The starting design was a 65-residue helical minibinder, modelled against a helical face of the CRISPR system Cmr subunit Cmr5 from Archaeoglobus fulgidus.

Target sequence: MDIREIEQERASFAFKVVSDIKDKYSQNKKVQGKYSSYAEKAPTIILNNGLGATLAFFLSKLEKPIDDVDYKSINPESFGNAENIAYAFLYKHLSTWLAEGNGKDSAFSGLTNGEDPLKYIMEKTAIDVAISTEEALSILNWIKKFAKAMLEEEL

Starting binder: SERVEFLEKIIRKIFGDSDDVEFAVSFLKDPSPDSIEVVEDYLEDSNNDELLIVYLKFAEYLKNQ

A model of the two together, with the target as the first chain:
């Protein structure tokens, strides 16, 4: 698999999911700003605490038990405040990338074969966790770039 | 067009203002196979792979929609 081709898939996914935030929340600078801020900080949290702890932290903001987590069932638009909405989108975007990528017909179809990444890494070897962590950092590099460029800042 | 200007602003916010950026955005208005190849050659020579990736995505987006 071509390294340049995978980066193109990452950029395409990141542009798509940030565009969805902009379209859905064009009139809500707080949601846009919180998402952008959380995406900016997420790589540091992952590097300091690990991917699993970071995903569990995001879920704690949604009051979701780790044993029942399924990124597919999360509906970010159903939450009542901007912080929960932003954490829910970030968890769902990151999880969708790690689980499915851009889908089965794309050059990157995910790492976990549709399993929730938190469940996946809790059951897998240190090597699988390291691969998932590097991929999470790679996609977040693109998500934070597009978020900073496209979303409004809250101040 | 407004769509082209929007995409140019995104590129400038991500990559800043540089000769590479100005060259790439100048070819977004009417992307063609020939103009895309010109931008590819230029950005490959300057080792600006991330800008090239974003340019190719935006050029494809404008050409298809």

Nothing was measured in a lab: every structure and outcome here was a computer prediction.

From the binder's helix 1, I10, K13 and I14 covered a patch formed by target K145, F146, A149 and M150. From helix 4, E50, I53 and V54 gathered around target W142, K57 hydrogen-bonded to target S12, and F58 lay against target F15 and F146. Salt bridges joined binder E50 to target K145, and E40 and E44 of binder helix 3 to target R4. Each round mutated the best design so far, called the template.

Round 1 made I53S, and predicted binding was greatly reduced. The isoleucine had rested against target E7, Q8 and W142, whereas the serine variant could not be placed reliably. A small polar side chain probably covered too little of the tryptophan ring.

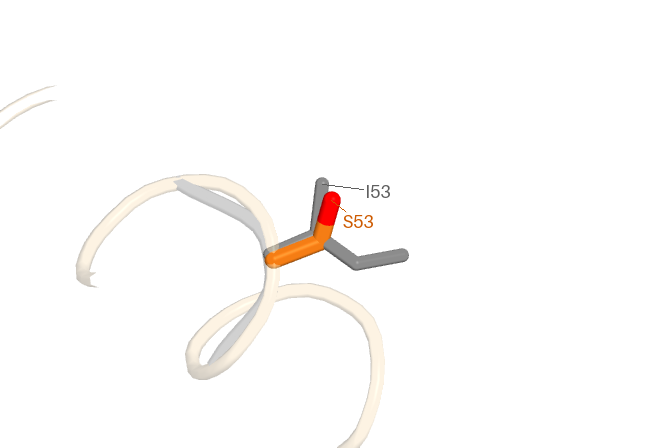
I53S, with the old binder laid onto the new pose, the old side chain gray and the new one orange; no target residue (otherwise blue) is near enough to appear. These views use one predicted model apiece and draw its polar contacts as dashes; the description keeps to bonds found in a majority of the models.

Round 2 combined I14F, E44Y and F58V, and predicted affinity decreased sharply. Binder I14 and F58 had both touched target F146, and E44 had paired with target R4. No convincing complex remained, and the loss could not be assigned to any one mutation.

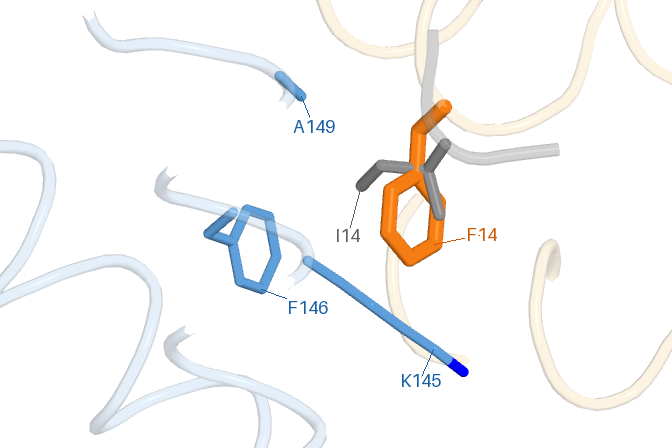
I14F beside target K145, F146 and A149.

In round 3, V25L left predicted binding essentially unchanged and was not kept. Neither side chain at this helix 2 position made lasting contact with the target. Elsewhere, binder I10 reached target F15 and binder K13 hydrogen-bonded to the backbone of target A149, so extra contacts in a model need not mean a better design.

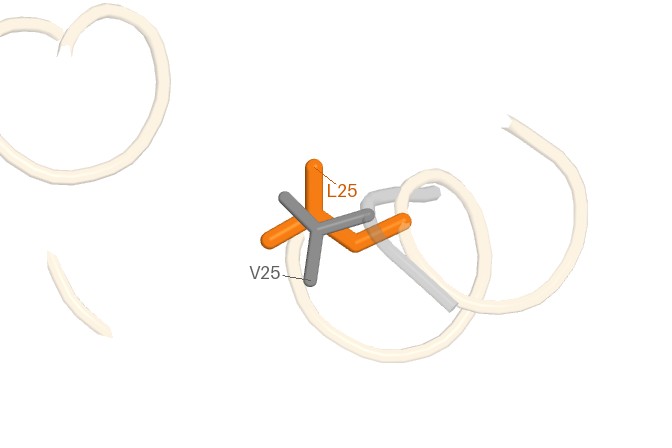
V25L, with no target residue close enough to draw.

Round 4 tried I53V, which was predicted to weaken binding. Valine still met target E7, Q8 and W142, but it has one carbon fewer than isoleucine and may have filled the space less snugly.

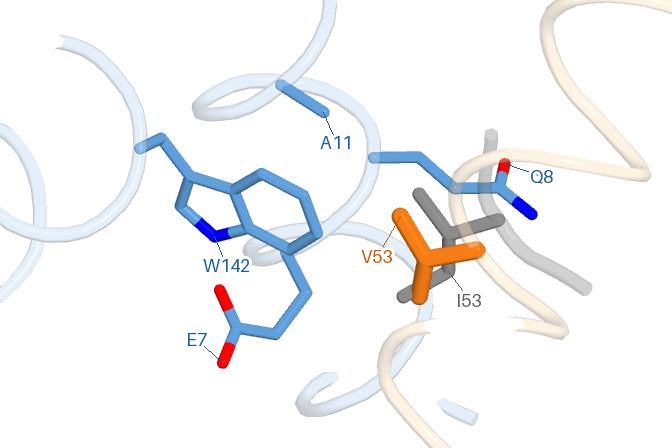
I53V among target E7, Q8, A11 and W142.

With I10L in round 5, predicted affinity fell steeply. Binder I10 had nestled against target F146 and M150, and with leucine the binder's placement became uncertain. The two side chains share their size and hydrophobic character but branch at different carbons, which suggested that shape mattered here.

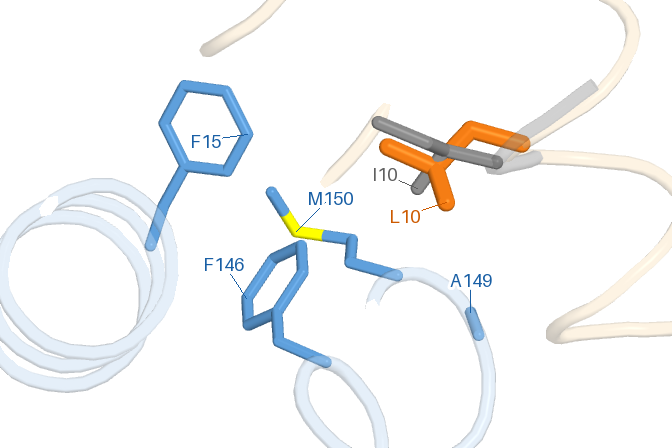
I10L near target F15, F146, A149 and M150.

Round 6 introduced N48E, and predicted binding was slightly improved. This binder loop position had no stable contact with the target before or after, so the contacts did not explain the gain. The E48 design became the template.

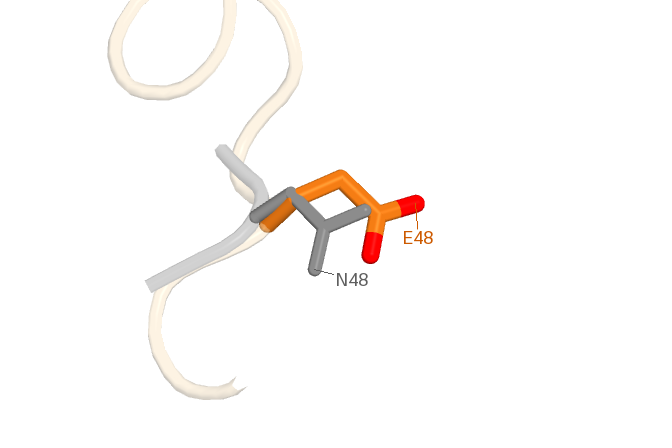
N48E, with no target residue within drawing range.

Round 7 brought together I10W, E50I and K57H, which were predicted to weaken binding severely. In the template, binder E50 had leaned on target W142, hydrogen-bonded to N141 and paired with K145, despite lying near the like charge of target E7. Isoleucine could make neither polar interaction, while the other mutations put rings where the binder had met target F146, M150 and S12. Any of these might explain why no dependable pose emerged.

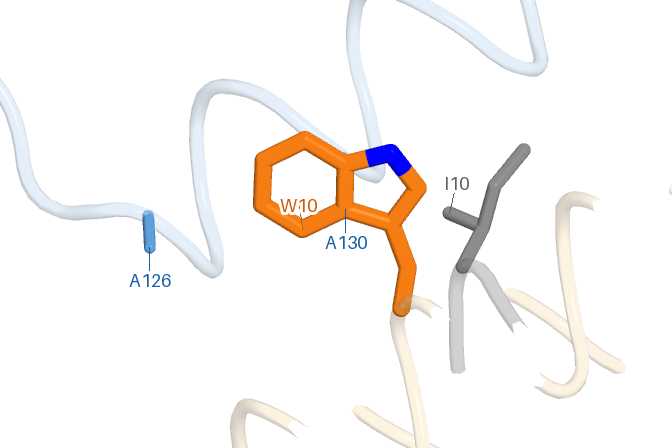
I10W, with the old binder laid onto the new pose, near target A126 and A130.

In round 8, I53T reduced predicted binding. Threonine stayed against target Q8 and W142 but no longer touched E7. Hydrogen bonds from binder E50 to target N141 and from binder K57 to target S12 also disappeared. New contacts, including a hydrogen bond from binder Y61 to S12, apparently did not compensate in this template.

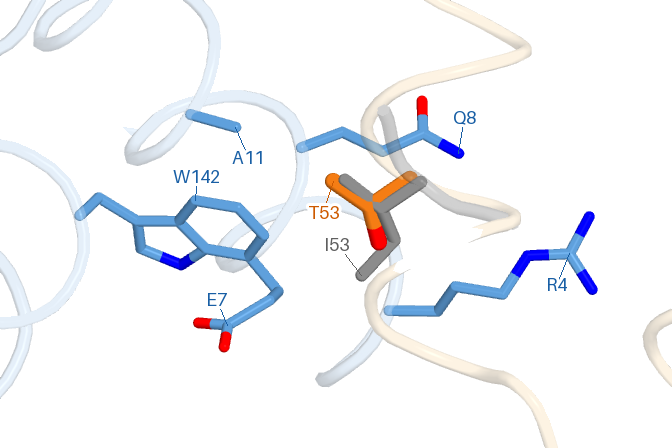
I53T with target R4, E7, Q8, A11 and W142.

Round 9 tested I14S, and predicted affinity decreased greatly. The helix 1 isoleucine had covered target K145, F146 and A149, and without it the binder found no clear seat. Serine probably offered too little nonpolar surface to this patch, where even the lysine has a hydrocarbon stem.

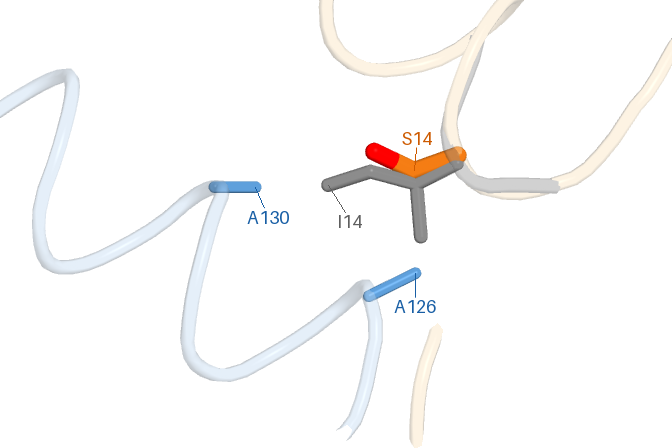
I14S, with the old binder overlaid on the new pose, near target A126 and A130.

After E44D in round 10, predicted binding was about the same, and the template stood. The shorter aspartate only grazed target R4, and binder E50 lost its hydrogen bond to target N141. The salt bridge from position 44 thus seemed dispensable, perhaps because binder E40 also paired with R4.

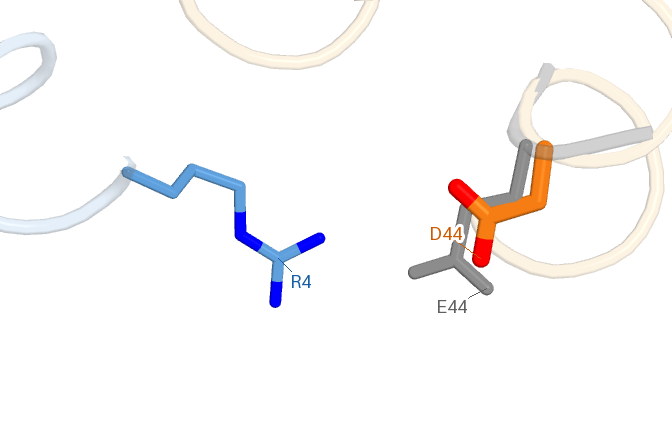
E44D beside target R4.

Round 11 made S46E, N47G and I53V, and predicted binding was reduced. Binder S46, in helix 3, and N47, in the following loop, had made no persistent target contact, while I53 had met target E7, Q8 and W142. The result resembled that of I53V alone, but the new pose was too uncertain to interpret.

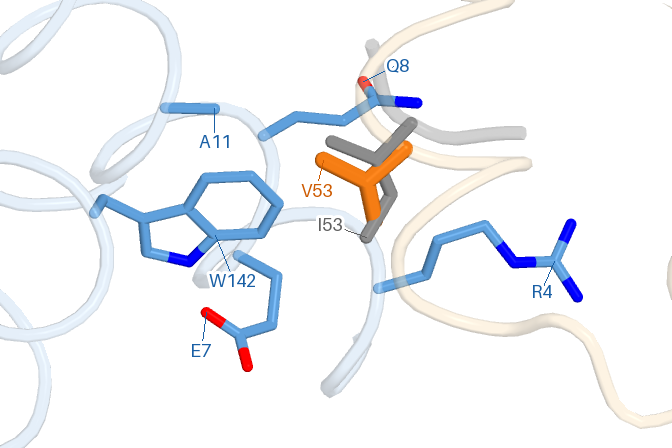
I53V near target R4, E7, Q8, A11 and W142.

Round 12 tried I10Y, with a large decrease in predicted affinity. The isoleucine's fit against target F146 and M150 gave way to an ill-defined complex. A long, flat side chain with a polar tip was probably the wrong shape for that spot.

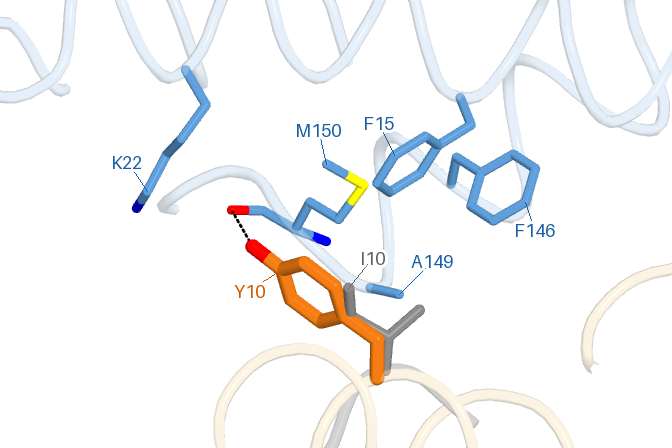
I10Y with target F15, K22, F146, A149 and M150.

In round 13, E44Y was predicted to weaken binding. Tyrosine gave up the salt bridge to target R4 and found no other partner. Binder E50 also lost its bond to target N141, and binder I53 came off target W142. Set beside the tolerated aspartate, this suggested that negative charge near R4 helped even without a close salt bridge.

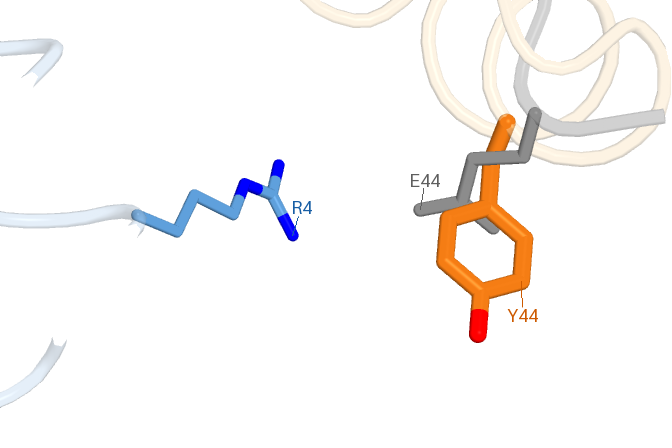
E44Y and target R4.

Round 14 combined K29E, N47G and I53V, leaving predicted binding roughly unchanged and the template in place. The binder's loop positions 29 and 47 stayed out of the interface. V53 touched target E7, Q8 and W142 and added a backbone hydrogen bond to Q8. Since I53V alone had been unfavorable in an earlier template, the loop changes may have offset it, though how was unclear.

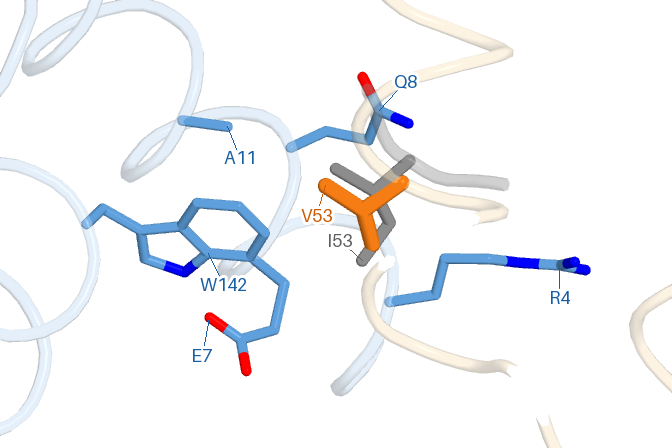
I53V surrounded by target R4, E7, Q8, A11 and W142.

Round 15 introduced I14Y, K57S and F58I, and predicted affinity hardly moved. Binder Y14 lay against target K145 and hydrogen-bonded to it, S57 bonded to target Q8 and the backbone of S12, and I58 kept target F15. Binder positions 10, 14 and 58 all lost target F146, but binder R3, F6 and L7 gained target D23, M150 and F15, respectively. The interface seemed to have traded one set of contacts for a comparable one, and the mutations were not kept.

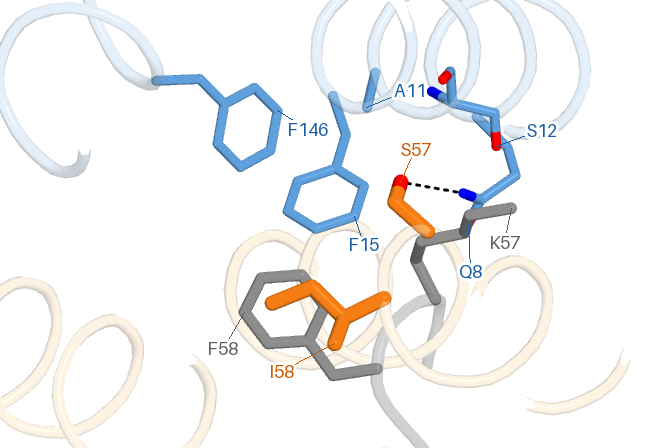
K57S and F58I with target Q8, A11, S12, F15 and F146.

With I10F in round 16, predicted binding was greatly reduced. No trustworthy pose replaced the one in which isoleucine met target F146 and M150. Phenylalanine lacks tyrosine's hydroxyl yet also fared badly, as had leucine, which again pointed to shape rather than polarity.

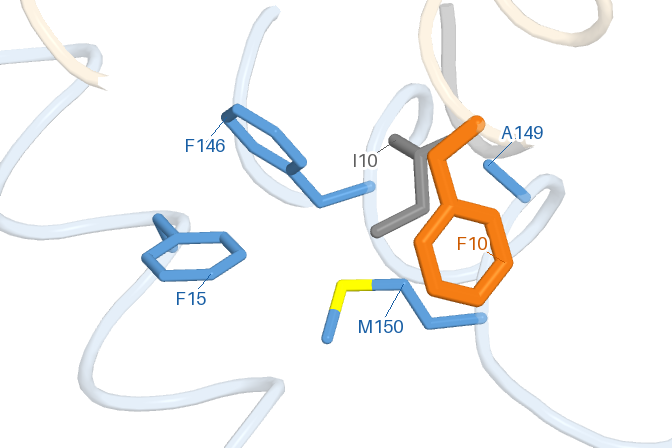
I10F beside target F15, F146, A149 and M150.

Round 17 made D34A, I53T and K57L, and predicted affinity increased greatly. Binder L57 gave up the lysine's hydrogen bond and lay across target A11, S12 and F15, a largely nonpolar surface that plausibly suited leucine. Binder Y61 also reached F15. T53 met target E7, Q8 and W142, with a backbone hydrogen bond to Q8, while position 34 in binder helix 3 stayed clear of the target. Because I53T alone had been unfavorable, the leucine was a tempting explanation, but no variant isolated it. All three mutations entered the template.

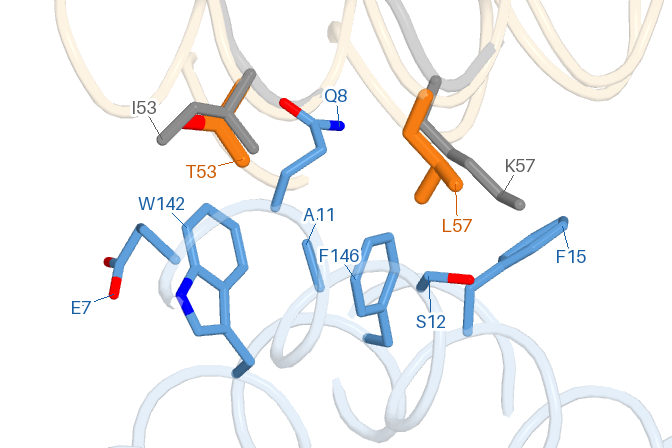
I53T and K57L with target E7, Q8, A11, S12, F15, W142 and F146.

Round 18 combined P33D, N47G and Y61E, which were predicted to strengthen binding. Binder positions 33, in helix 3, and 47, in the loop, had no lasting target contact either way. In helix 4, E61 only brushed target F15, where the tyrosine had rested, and V54 gained contact with target F146. These small shifts did not clearly explain the gain, and the three mutations were carried forward together.

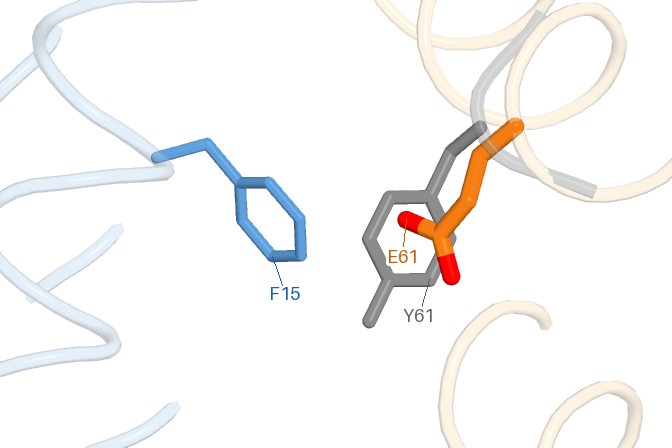
Y61E beside target F15.

The round 18 design was the best overall, carrying P33D, D34A, N47G, N48E, I53T, K57L and Y61E. Its interface was modelled with confidence, and its predicted binding was greatly improved over the start.

Final binder: SERVEFLEKIIRKIFGDSDDVEFAVSFLKDPSDASIEVVEDYLEDSGEDELLTVYLLFAEELKNQ

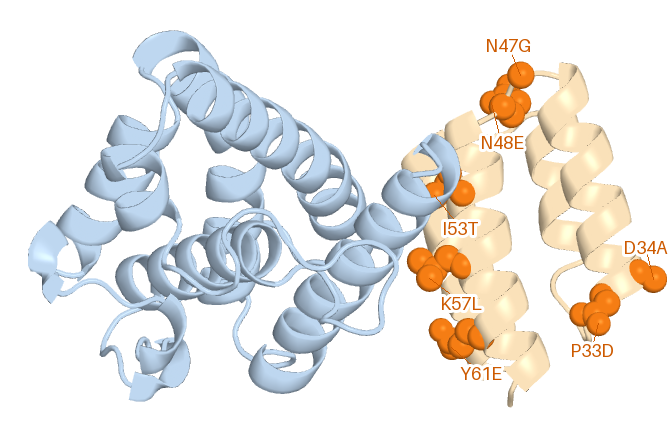
The whole final complex, with the target pale blue, the binder pale orange and the side chains that differ from the start as orange spheres.

Taken together, the predictions favored a binder whose helices 1 and 4 covered target F15, W142, F146 and M150 with well-fitted hydrophobic side chains. Binder position 10 called for isoleucine, and position 14 for a substantial nonpolar surface, with tyrosine tolerated in a rearranged interface. V54 and F58 supplied further packing in the best design. Position 53 preferred isoleucine among single changes, but the best predicted binding came with threonine there, leucine at 57 and alanine at 34. Around this core, the favored designs kept acidic binder residues at 40 and 44 facing target R4, and at 50 facing target K145. The changes to avoid were leucine or aromatic rings at binder position 10, serine at 14 or 53, tyrosine at 44, and shrinking I53 on its own.